The target is a bacterial four helix bundle protein.

Target sequence: MISDLRKRGDKMNQSDLKDRTKSFALRIIRLSAALPKSREADILGRQLLRSGTSIGANYREALRASSKRHFISTLEICLREGDETIYWLELLADSEIFTQKKLSNLIDECNQLVAILTATVKSAKSNNTKSPANRQTKS

Starting nanobody, numbered sequentially rather than by an antibody scheme: QLQLVESGGGLVQAGGSLRLSCTASGSRYPMGWFRQGPGKEREFVASISAKGGWTYYVDSVKGRFTISRDNAKNTLYLQMNSLKSEDTAVYYCAAGRFTLMRRVDHWGKGTRVTVSS

All structures and mutation effects here come from computational prediction, not measurement.

## Candidate 1

S49N/Y56R/F98H alters three binder residues: S49 grazes target E90, Y56 hydrogen-bonds to E90 and rests against target I107, and F98 lies on target D83 and Y87. Compared with the starting design, the binder shows a large predicted loss of affinity. No reliable pose emerges, perhaps because two aromatic contacts are disturbed at once. The starting sequence remains the working design.

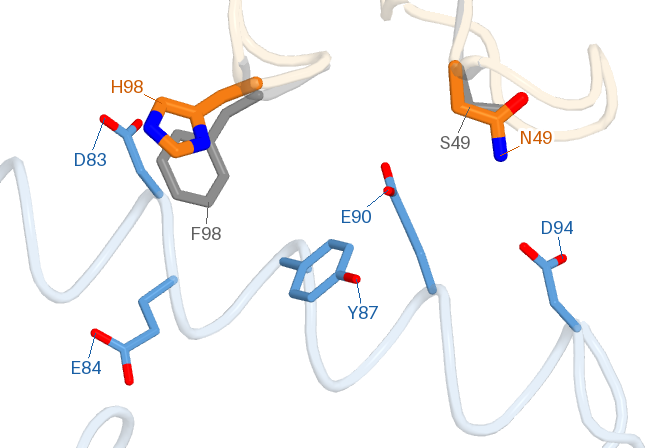
F98H and S49N are overlaid on the earlier pose near target D83, Y87 and E90, with old side chains gray, new ones orange and target residues blue. The close-ups each come from a single predicted structure, whose polar contacts are dashed; the description keeps to bonds found in a majority of the models.

## Candidate 2

A50W/K51L/W54Y replaces two binder residues without steady contacts, along with W54, which touches target E90, A93, Q100 and I107 and hydrogen-bonds to D94. The resulting binder is predicted to grip far less firmly than the working design. It cannot be placed confidently, and no single mutation can be blamed.

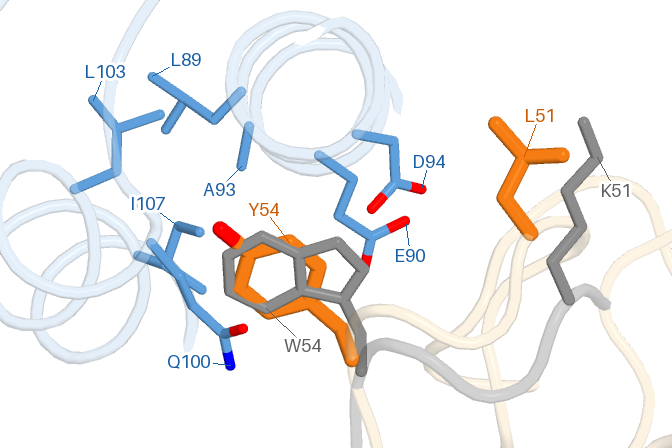
W54Y and K51L appear near target E90, A93, D94 and Q100.

## Candidate 3

W54L/R97S/F98L removes the binder's rings beside target A93 and Y87, plus an arginine with no steady partner. The change greatly increases predicted affinity, and this becomes the working design.

The pose shifts. Binder L54 meets target E90, A93 and Q100, binder L98 meets target I86, Y87 and E90, and S97 only brushes Y87. Target D94 gains hydrogen bonds from binder S49 and the backbone of A50 and K51, while binder Y56 loses its hydrogen bond and packing, and L100 leaves target V114. The smaller leucines may let the loop settle around D94, though the mutations are not tested separately.

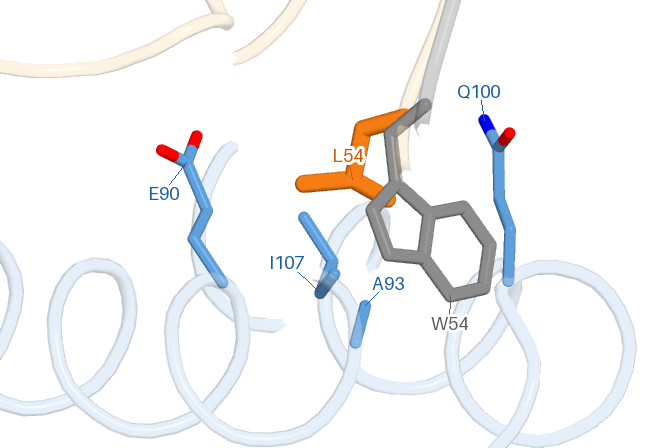
W54L is shown near target E90, A93, Q100 and I107, with the old binder laid onto the new pose.

## Candidate 4

A50T changes a binder residue whose backbone hydrogen-bonds to target D94. Carrying it, the binder is predicted to bind better than the working design, and the mutation is kept. The bond persists, and binder L54 now reaches target I107. Threonine's branched side chain may subtly reposition the loop.

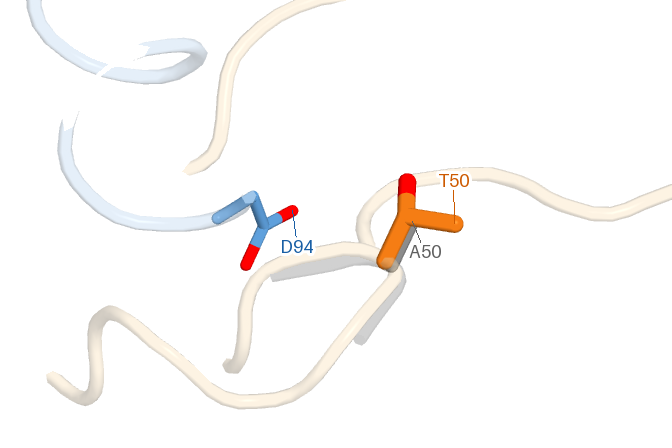
A50T is shown beside target D94.

## Candidate 5

L54N/R102K changes the binder's leucine against target A93, and also R102, which forms a salt bridge with target D83, hydrogen-bonds to N111 and touches V114. Relative to the working design, predicted affinity falls sharply, leaving no dependable pose. Asparagine may be too polar for this patch, and lysine keeps the charge but lacks arginine's broad hydrogen-bonding group.

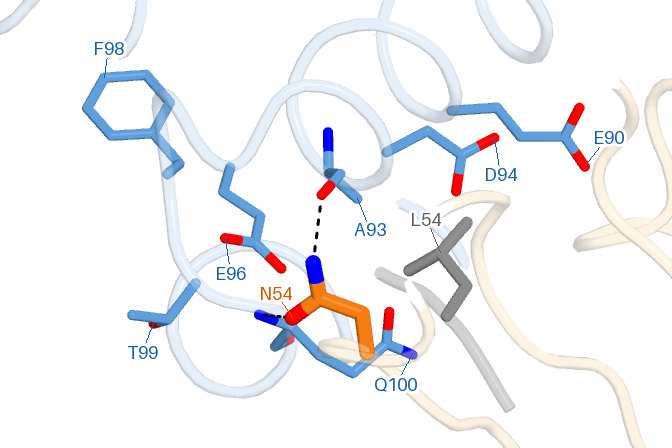
L54N appears among target E90, A93, D94 and Q100.

## Candidate 6

L54W/L98F restores the starting aromatics in place of the leucines against target A93 and I86. This yields a binder expected to hold far less firmly than the working design. In a different pose, binder W54 regains its original contacts, but F98 has no steady partner. This suggests that one or both leucines matter to candidate 3's gain.

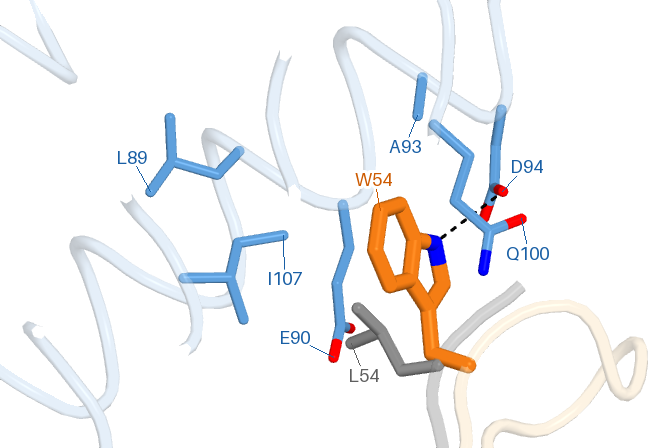
L54W is shown near target E90, A93, D94 and Q100, with the old binder laid onto the new pose.

## Candidate 7

G53R/R102N/R103K alters binder G53, whose backbone bonds to target D94, binder R102, which pairs with target D83, and R103, which has no steady contact. The change greatly decreases predicted affinity, and no trustworthy pose is found. Asparagine cannot keep the salt bridge, and arginine at 53 may crowd the loop.

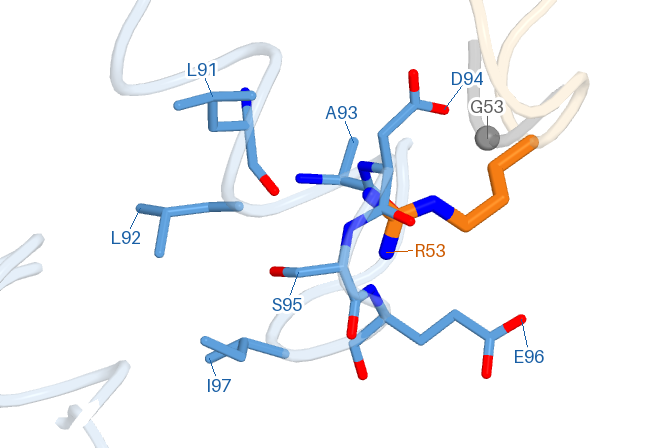
G53R is overlaid on the earlier pose near target A93, D94 and S95.

## Candidate 8

R28T/T50A/L54S replaces an arginine lacking steady contacts, the threonine whose backbone bonds to target D94, and the leucine against target A93. With these mutations, the binder is predicted to bind far worse than the working design. Its placement is uncertain. Undoing A50T probably costs something, and serine offers little of leucine's nonpolar surface.

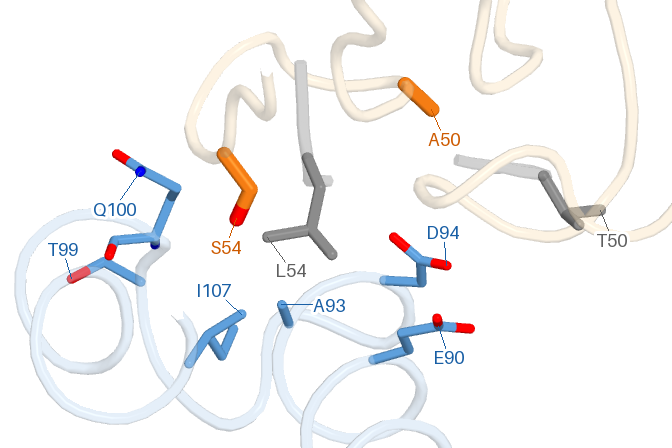
L54S and T50A appear with target E90, A93, D94 and Q100.

## Candidate 9

K51Y/G52H/G53A changes three consecutive binder residues whose backbones all hydrogen-bond to target D94. Against the working design, the binder shows a large computed loss of affinity, with no convincing pose. Glycine permits backbone angles that other residues disfavor, so replacing one or both may distort the turn, though the tyrosine could also contribute.

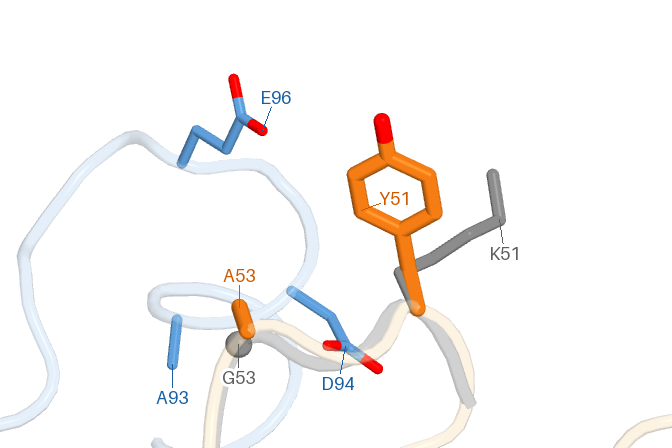
K51Y and G53A are overlaid on the earlier pose near target A93, D94 and E96.

## Candidate 10

K51R replaces a binder lysine that leans on target D94 and bonds to it through the backbone. The binder is predicted to grip about as firmly as the working design, which stays unchanged. Arginine keeps both contacts. Binder L100 gains a backbone hydrogen bond to target E90, while binder L54 loses target I107. The two long, positive side chains appear interchangeable here.

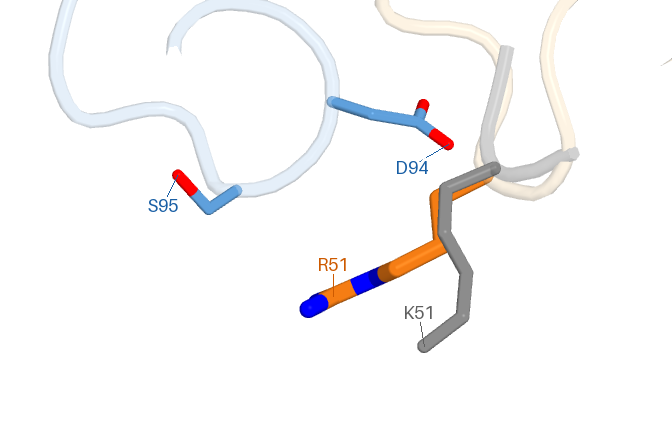
K51R is shown beside target D94 and S95.

## Candidate 11

K51L/G53A changes two binder residues that bond to target D94 through their backbones. The pair increases predicted affinity and joins the working design.

Both bonds survive. Binder L51 still leans on D94, and A53 adds packing against target A93 and D94, although binder L54 loses target I107. The new methyl group may fill a small gap, but leucine could share the credit. Both mutations appeared in earlier losing candidates, so their companions there are the likelier cause of those losses.

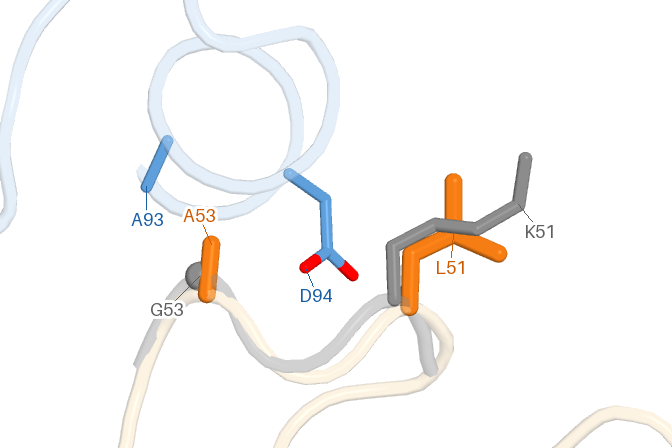
G53A and K51L appear against target A93 and D94.

## Candidate 12

T50W/L98W replaces binder T50, backbone-bonded to target D94, and L98, nestled among target D83, I86, Y87 and E90. Carrying both tryptophans, the binder is expected to bind far worse than the working design. W50 keeps the bond. W98 touches D83 and I86 and hydrogen-bonds to the D83 backbone, but loses Y87 and E90, suggesting that the large ring fits this helical surface poorly.

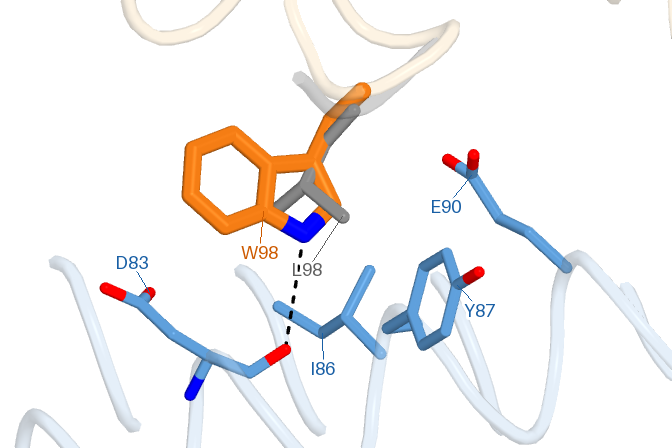
L98W is shown among target D83, I86, Y87 and E90.

## Candidate 13

T50W/L98F changes the same binder residues, beside target D94 and I86 respectively. Compared with the working design, the binder shows a steep drop in predicted affinity and has no reliable pose. This again fits a preference for leucine at 98, although W50 may contribute.

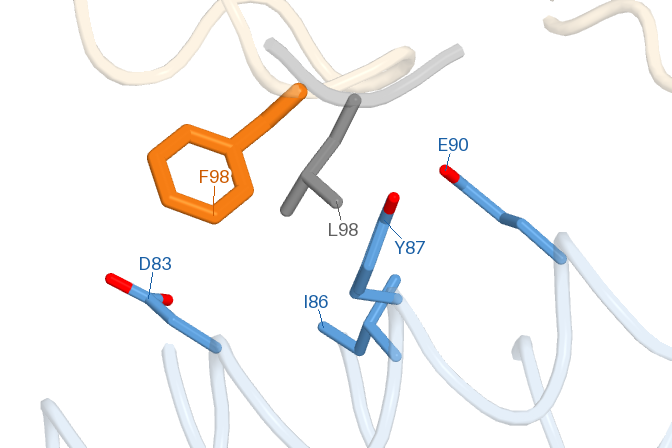
L98F appears with target D83, I86, Y87 and E90.

## Candidate 14

Y56L replaces a binder tyrosine that now only skims target Q100 and I107. It yields a binder predicted to grip far less firmly than the working design, with no settled pose. Such light contacts do not explain the loss, though the ring might support the binder's own loop.

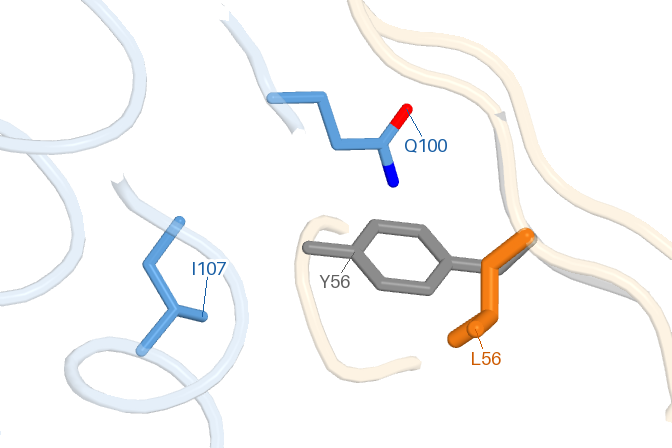
Y56L is overlaid on the earlier pose near target Q100 and I107.

## Candidate 15

L51H/L98Y exchanges the binder's leucine on target D94 and its leucine against target I86 and Y87. The change sharply lowers modelled affinity, and the binder cannot be placed with confidence. Tyrosine may share the apparent misfit of other rings at 98, but the histidine's effect cannot be separated out.

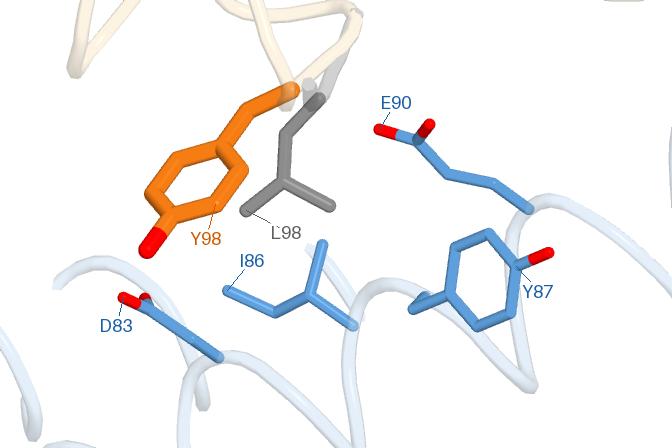
L98Y is overlaid on the earlier pose among target D83, I86, Y87 and E90.

## Candidate 16

L100S shortens a binder side chain that rests against target I86, I107 and N111. With serine there, the binder is predicted to bind far worse than the working design, and no dependable pose remains. A small polar residue probably cannot cover the two hydrophobic isoleucines.

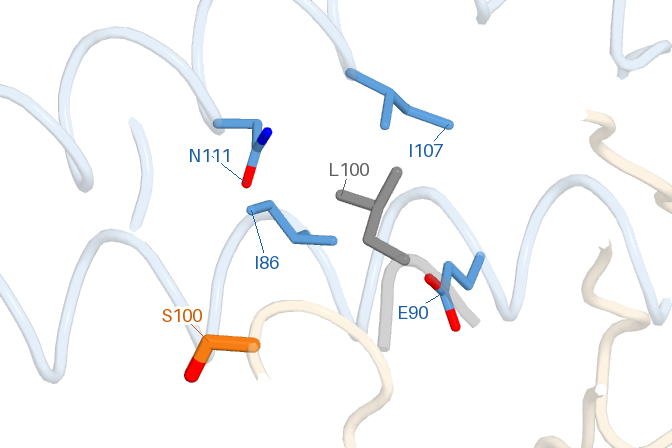
L100S is overlaid on the earlier pose near target I86, I107 and N111.

## Candidate 17

L51H/L100N replaces the binder leucines on target D94 and on the target's I86 and I107 patch. Relative to the working design, the binder shows a large predicted loss of affinity, and its pose is unresolved. Asparagine is close to leucine in size, which points to polarity as the trouble at 100, although H51 may also contribute.

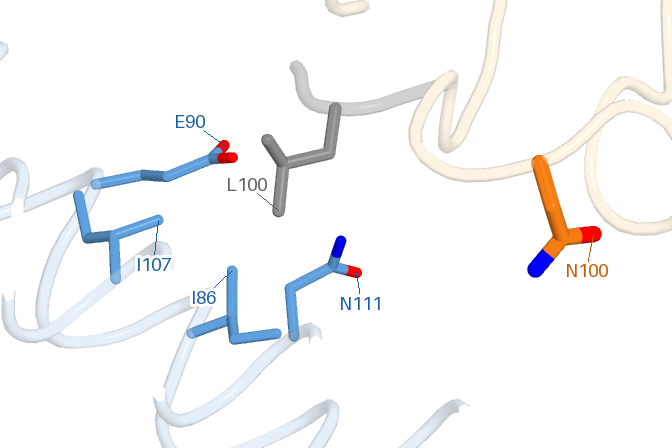
L100N is overlaid on the earlier pose near target I86, I107 and N111.

## What the predictions favor

Candidate 11 is the best design overall. It carries A50T/K51L/G53A/W54L/R97S/F98L, has a confidently modelled interface, and is predicted to bind far better than the start.

Final sequence: QLQLVESGGGLVQAGGSLRLSCTASGSRYPMGWFRQGPGKEREFVASISTLGALTYYVDSVKGRFTISRDNAKNTLYLQMNSLKSEDTAVYYCAAGSLTLMRRVDHWGKGTRVTVSS

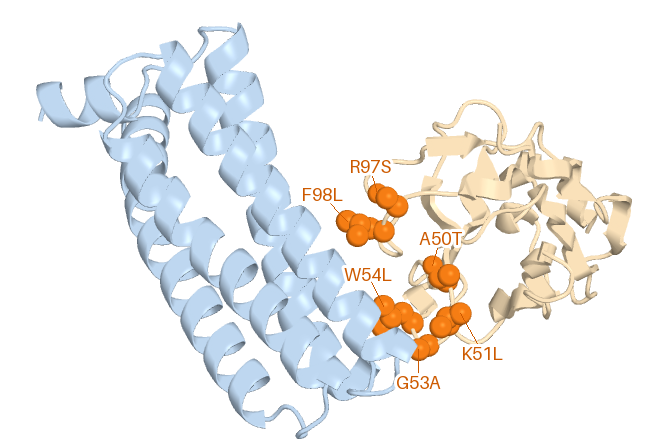
The final complex shows the target in pale blue and the binder in pale orange, with side chains that differ from the start as orange spheres.

The predictions favor a binder loop that surrounds target D94 with hydrogen bonds, from S49 and the backbone of residues 50 to 53. The best version has T50, L51, G52 and A53.

They also favor three binder leucines against the target's helices: L54 on E90, A93 and Q100; L98 on D83, I86, Y87 and E90; and L100 on I86, I107 and N111. Polar contacts flank them, with binder T99 bonding to target E90, the binder's T55 backbone to target Q100, and binder R102 to target D83 and N111. Binder Y56 is worth keeping despite its sparse contacts.

The clearest mutations to avoid are Y56L and L100S, each tested alone. Evidence from combined mutations also argues against aromatics at 50, 54 or 98, small polar residues at 54, bulky residues at 52 or 53, and replacing R102.